Researcher: The target is the HTH-type transcriptional regulator MhqR from Planctomyces sp. SH-PL14: MDAHCEKIGTSPARARLMSLLHCGGSQRMTCIAEALGVSPRNVTALVDGLETDGFAEREPHPVDRRATMVRLTPAGLKWAKQNLCPLFEQYSAAFTKLPKADRVELARLLSAVRETLQAHASCGGDKG

The starting design is a 66-residue minibinder: SSSEETMKDFMKIYMKVLKNGGSLDPLSDEEKRIYKIGTKAILKANPGVSEEELAEPIEILYLFTQ

Backbone model:
Amino acid sequence: MDAHCEKIGTSPARARLMSLLHCGGSQRMTCIAEALGVSPRNVTALVDGLETDGFAEREPHPVDRRATMVRLTPAGLKWAKQNLCPLFEQYSAAFTKLPKADRVELARLLSAVRETLQAHASCGGDKG
Amino acid sequence: SSSEETMKDFMKIYMKVLKNGGSLDPLSDEEKRIYKIGTKAILKANPGVSEEELAEPIEILYLFTQ
Repeated sequence: MDAHCEKIGTSPARARLMSLLHCGGSQRMTCIAEALGVSPRNVTALVDGLETDGFAEREPHPVDRRATMVRLTPAGLKWAKQNLCPLFEQYSAAFTKLPKADRVELARLLSAVRETLQAHASCGGDKG
Repeated sequence: SSSEETMKDFMKIYMKVLKNGGSLDPLSDEEKRIYKIGTKAILKANPGVSEEELAEPIEILYLFTQ
């Protein structure tokens, strides 16, 4: 991420946020903080920078007026498509094809953990 | 779909490690086992890639699937 970011004139943190917003579409500010593993204050600063550069915009949540959503502008989407989507395609092709035996073993192990997490899950989260 | 769900679930575990500076402390014993097996499998499928080099690809894949 760092070497690529220098080449295209951005920071790793900005690139991560734009990657998240590119496919996920509009995202709540709180969900951005969780996905990136950074403080809400850091998300605010990143979003402010992207808005200043014309790559992102805030919008009110369509139902919950207190929630703020963030999405990429057309300029931001174009930039992400040119600079980030090729990396995603390269990494997807290389890093999601596991040997069959390993894939089956991982699925089995993950299923056991999912059951355990569901037994404790009063905290919400992913609906997968 | 179960193959895609498998990779998404693995990436969630991997990202707990990245979000904590590379520490496995946030993981349960079962999650540590999954982390080690999954990273070994990815490295086996990608000769010439080091363990340190996995962070960027996994993070990009994770962020693009959120």

Where do they meet?

Modeller: The binder's three helices lie against a largely helical site, including target residues R16 to H22, L84 to T96, and L106 to V113. Every complex discussed here is a computed model, and every outcome a prediction rather than a measurement.

Researcher: What does the first trial, E56->Q in helix 3, do?

Modeller: It brings a large predicted loss. The glutamate hydrogen-bonds to target Y91 and the backbone of target M1. Glutamine is similar in size but uncharged, which may weaken those bonds, though the variant cannot be placed reliably.

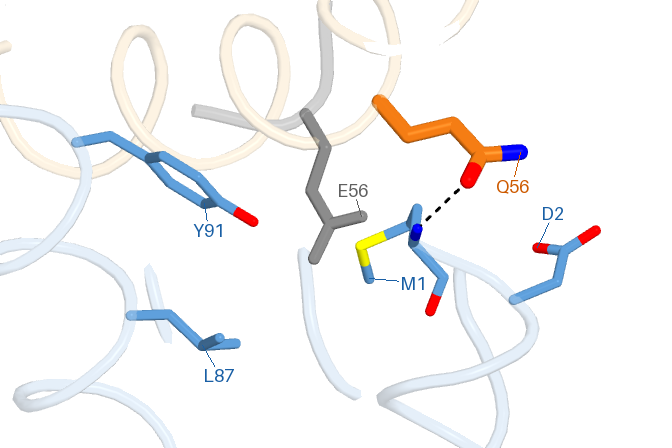
E56->Q near target M1, D2, L87 and Y91, with the old side chain gray, the new one orange and target residues blue. Here and below, any dashes link polar atoms that lie close in one sampled model; the text goes by what most predictions agree on, which may be fewer bonds.

Researcher: And A45->Y/E56->Q, adding a substitution in helix 2?

Modeller: The pair is predicted to be strongly deleterious. Binder A45 only grazes target K97 and P99. With no dependable placement, and E56->Q already costly alone, the tyrosine's own effect is unknown.

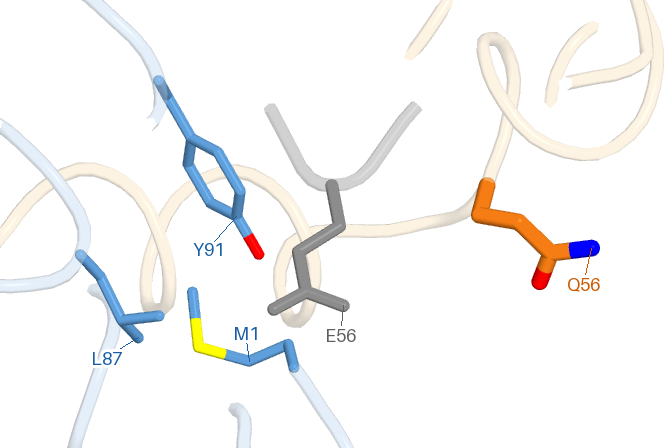
E56->Q laid onto the earlier pose, beside target M1, L87 and Y91.

Researcher: What about M7->H in helix 1?

Modeller: It is expected to reduce affinity sharply. Methionine rests against target T96 and L98. A stiffer, more polar ring probably suits that patch poorly, although its position is uncertain.

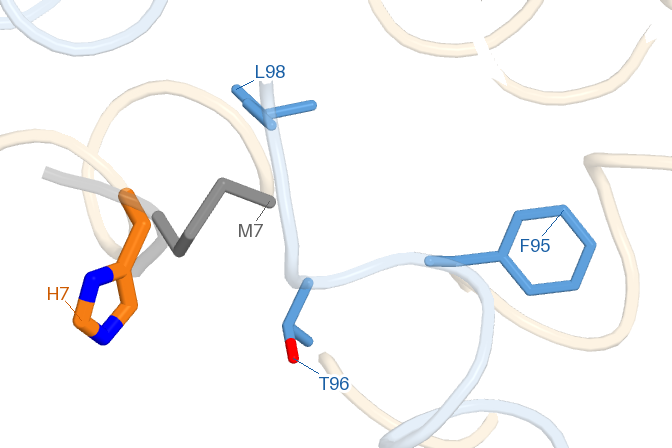
M7->H overlaid on the earlier pose, with target F95, T96 and L98.

Researcher: How does F10->L/L61->M, in helices 1 and 3, fare?

Modeller: The modelled interaction gets much weaker. Binder F10 just brushes target L110, while binder L61 nestles among target F88, Y91, S92 and T96. Both replacements remain hydrophobic, so shape may matter, but no trustworthy complex emerges and neither can be blamed alone.

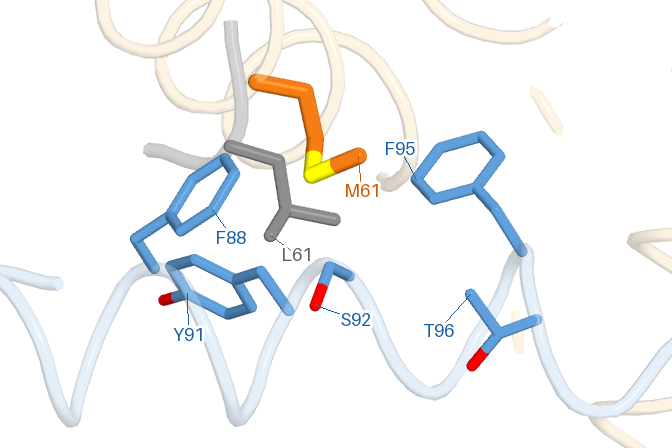
L61->M among target F88, Y91, S92, F95 and T96.

Researcher: And the neighbours L61->Q/Y62->W?

Modeller: A large predicted loss, leaving the binder's placement unresolved. Glutamine puts a polar amide where leucine meets the target's aromatic rings, a plausible cost. Tryptophan enlarges a residue that scarcely reaches target A35, and could also contribute.

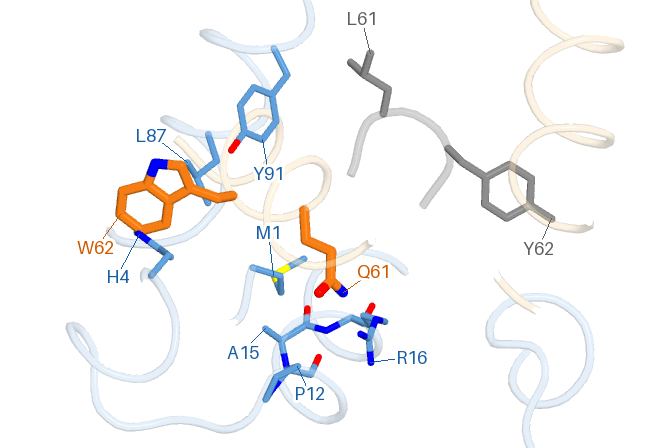
L61->Q/Y62->W laid onto the earlier pose, with target residues including P12, R16, L87 and Y91.

Researcher: What happens with N46->R/F64->Y, in a loop and helix 3?

Modeller: This is predicted to boost binding, and becomes the working design. At position 46, a hydrogen bond to the backbone of target A94 and contact with F95 give way to hydrogen bonding and packing with target Y91. Binder Y64 keeps target S19, H22, L84 and C85 but leaves F88.

The whole binder shifts too: its E4 reaches target F88, its T6 reaches target F95, and its K19 loses a hydrogen bond to target E34. The credit cannot be divided between the substitutions.

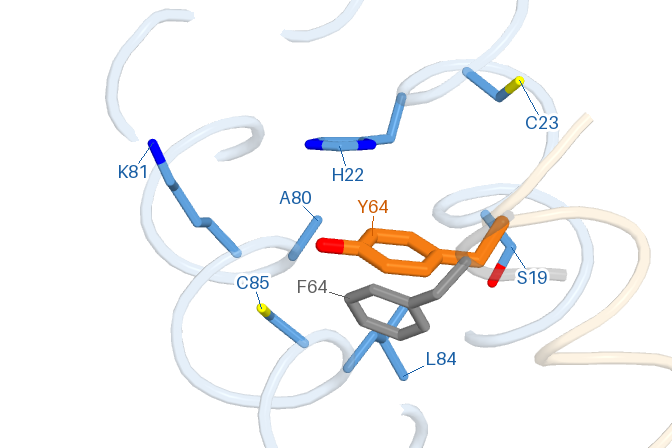
F64->Y with target residues including S19, H22, L84 and C85.

Researcher: From there, what does L63->E in helix 3 do?

Modeller: It is predicted to diminish binding greatly. Leucine lies against target R16, S19 and L20. Glutamate might seem a partner for that arginine, yet no credible arrangement results, suggesting that nonpolar packing matters more here.

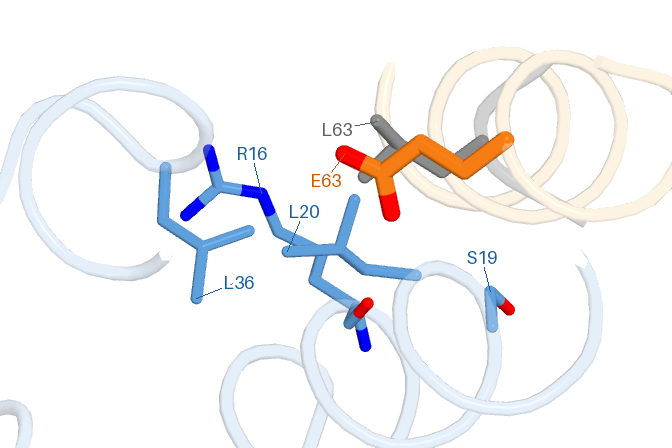
L63->E overlaid on the earlier pose, near target R16, S19, L20 and L36.

Researcher: And L61->W?

Modeller: Another large predicted loss. In the shifted complex, leucine fits against target L87, F88 and Y91. Tryptophan is probably too bulky for that space, though its contacts cannot be established.

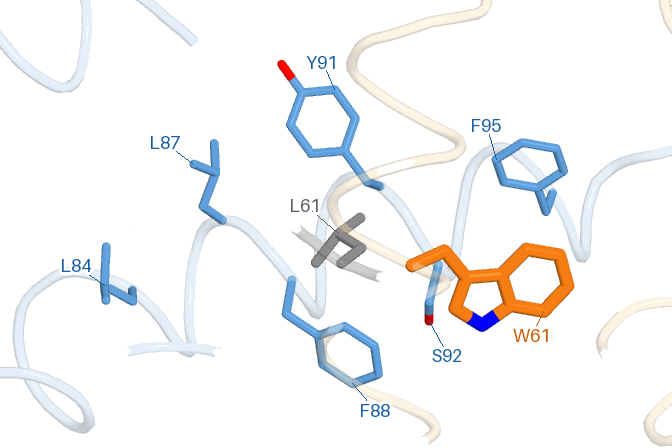
L61->W amid target L84, L87, F88, Y91, S92 and F95.

Researcher: What about P57->T, also in helix 3?

Modeller: It is predicted to be beneficial, and joins the working design. Proline touches target Y91, whereas threonine reaches L87 as well. Nearby, binder L54 gains contact with target Y91 as binder I58 loses it. The broader packing may help, as may restoring a backbone amide hydrogen to the helix.

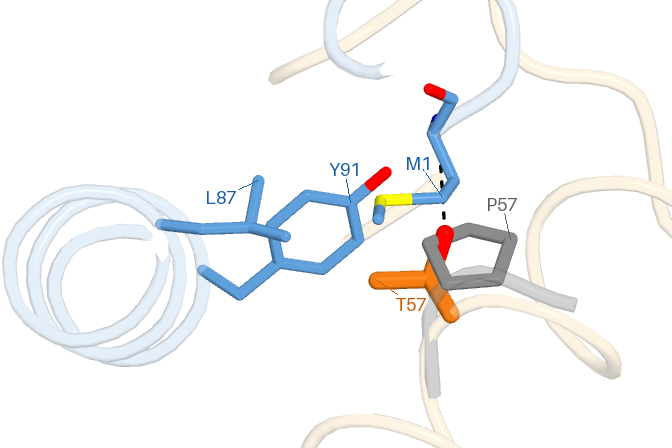
P57->T beside target M1, L87 and Y91.

Researcher: How does M7->F/R46->N compare?

Modeller: It is predicted to be neutral, so is not kept. Phenylalanine covers the same target residues as methionine now does: F88, Y91, S92 and F95. The restored asparagine hydrogen-bonds to target Q90 instead of Y91, so arginine appears dispensable in this setting.

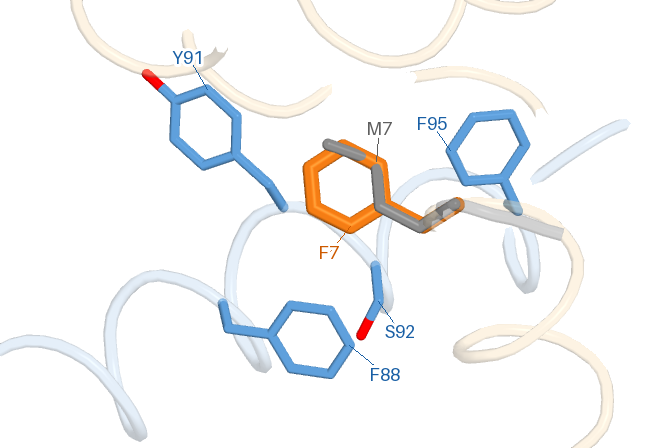
M7->F against target F88, Y91, S92 and F95.

Researcher: And K8->F/E56->M, in helices 1 and 3?

Modeller: The modelled interaction gets weaker. Position 8 still meets target F88, position 56 still meets target P12, and binder R46 adds a hydrogen bond to target Q90. These contacts do not explain the decline.

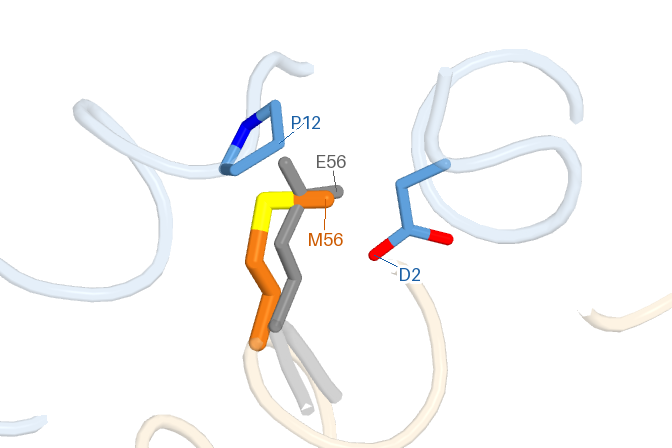
E56->M near target D2 and P12.

Researcher: What of K8->P/I42->V, in helices 1 and 2?

Modeller: They are expected to reduce affinity greatly. Binder positions 8 and 4 both lose target F88, while the shorter valine keeps target Y91 and F95 but loses A94. Proline may distort helix 1, though this trial does not isolate it.

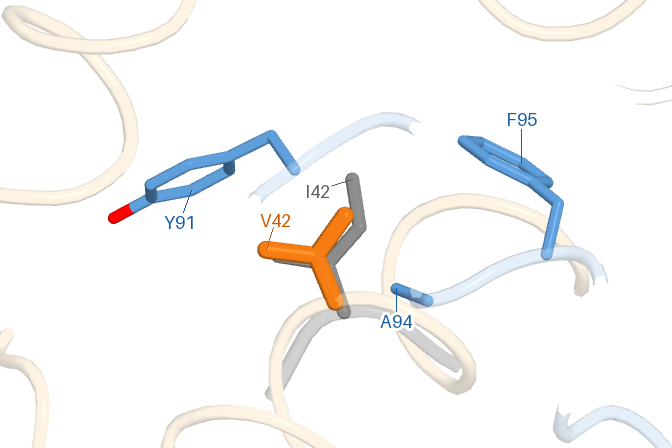
I42->V beside target Y91, A94 and F95.

Researcher: What does E4->K in helix 1 do?

Modeller: Predicted binding is essentially unchanged, and glutamate stays. Lysine retains target F88 and replaces a like-charge approach to target E89 with a salt bridge. That looks attractive, but water may screen the pairing enough to make it unimportant.

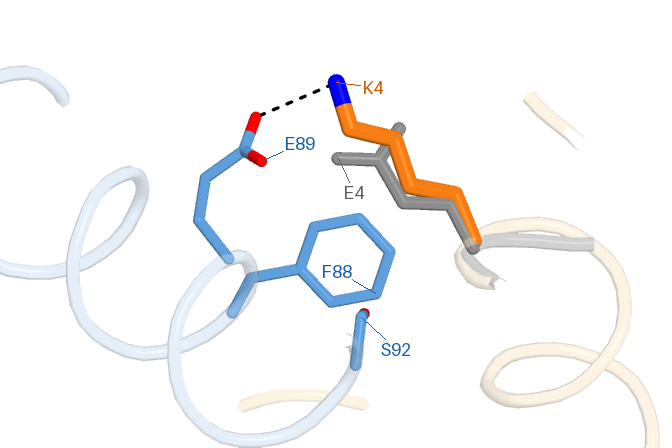
E4->K with target F88, E89 and S92.

Researcher: And V49->L, in the loop before helix 3?

Modeller: It is predicted to be neutral and is not adopted. Leucine settles against target Y91, which valine hardly reaches, but binder I42 loses target A94. The two effects may cancel.

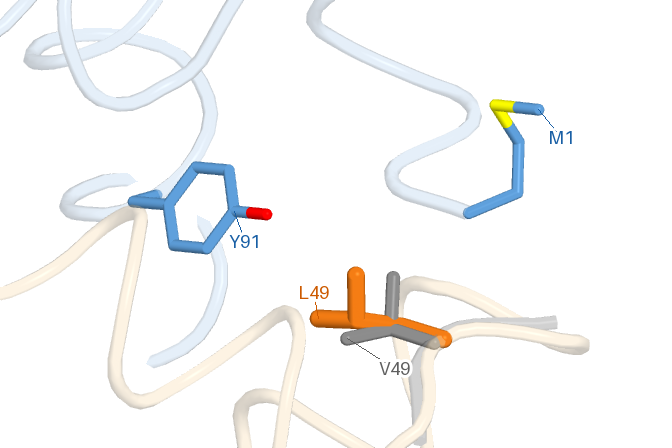
V49->L near target M1 and Y91.

Researcher: How about I60->V/L61->F in helix 3?

Modeller: That gives a predicted loss. Valine keeps target A15, R16 and a backbone hydrogen bond to S19, but no longer reaches P12. Phenylalanine keeps leucine's partners, while binder M7 loses target Y91. Either the shortened side chain or the added bulk could be responsible.

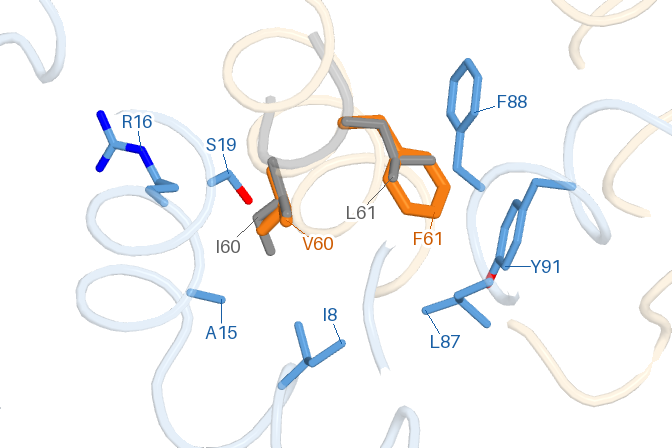
I60->V/L61->F with target residues including A15, R16, S19, L87, F88 and Y91.

Researcher: What does M7->F do alone?

Modeller: Expected affinity holds level, so methionine remains. The ring meets the same target residues, and binder R46 gains a hydrogen bond to target Q90. Histidine's earlier result may therefore reflect polarity more than ring shape, although it precedes the binder's shift.

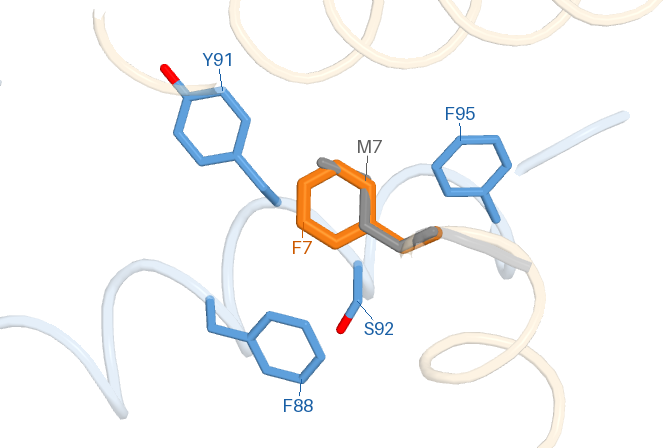
M7->F beside target F88, Y91, S92 and F95.

Researcher: And D9->F/Y64->E, in helices 1 and 3?

Modeller: The combination is predicted to be deleterious. Position 9 adds target R114 and Q118 to L110 and L117. Glutamate at 64 hydrogen-bonds to target H22 but gives up L84 and C85. Losing that aromatic packing may outweigh the additions, though neither substitution appears alone.

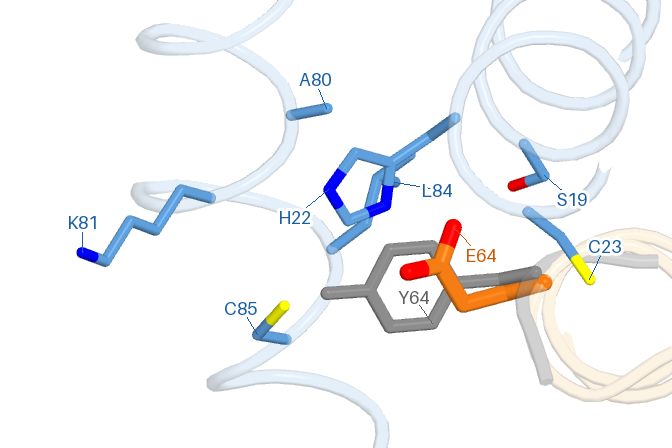
Y64->E with target residues including S19, H22, L84 and C85.

Researcher: Which design is best overall?

Modeller: The one carrying N46->R/P57->T/F64->Y, a large predicted gain over the start, with a confidently modelled interface: SSSEETMKDFMKIYMKVLKNGGSLDPLSDEEKRIYKIGTKAILKARPGVSEEELAETIEILYLYTQ

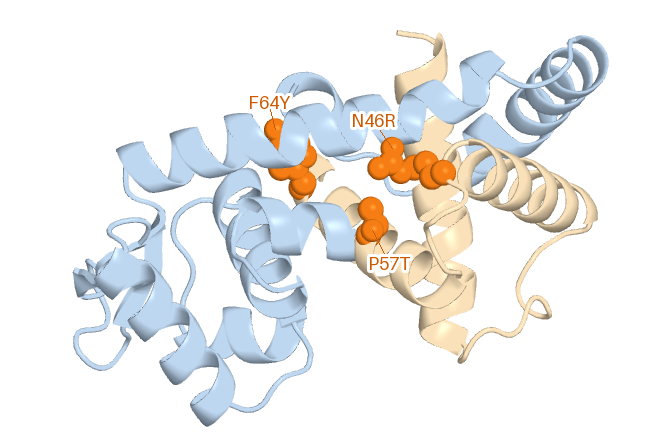
The final complex, with the target pale blue, the binder pale orange and side chains differing from the start as orange spheres.

Researcher: So what does this target want from a binder?

Modeller: The predictions favor well-fitted, mostly hydrophobic cover for target L87, F88, Y91 and F95. On the binder, that means methionine or phenylalanine at 7, threonine over proline at 57, leucine at 61 and probably isoleucine at 42. They also favor leucine at 63 against target R16 and S19 and, judging from paired substitutions, isoleucine at 60 and an aromatic ring at 64. Binder I34 and I37 cover the patch around target L106, though neither is varied. Position 46 appears to accept arginine or asparagine as a hydrogen-bonding partner.

The predictions argue against tryptophan at 61, glutamate at 63 and, in the starting arrangement, histidine at 7 or glutamine at 56. Proline at 8 is also suspect. An extra salt bridge or loop contact brings no predicted gain by itself, so preserving the fit around the target's aromatic residues appears to matter more.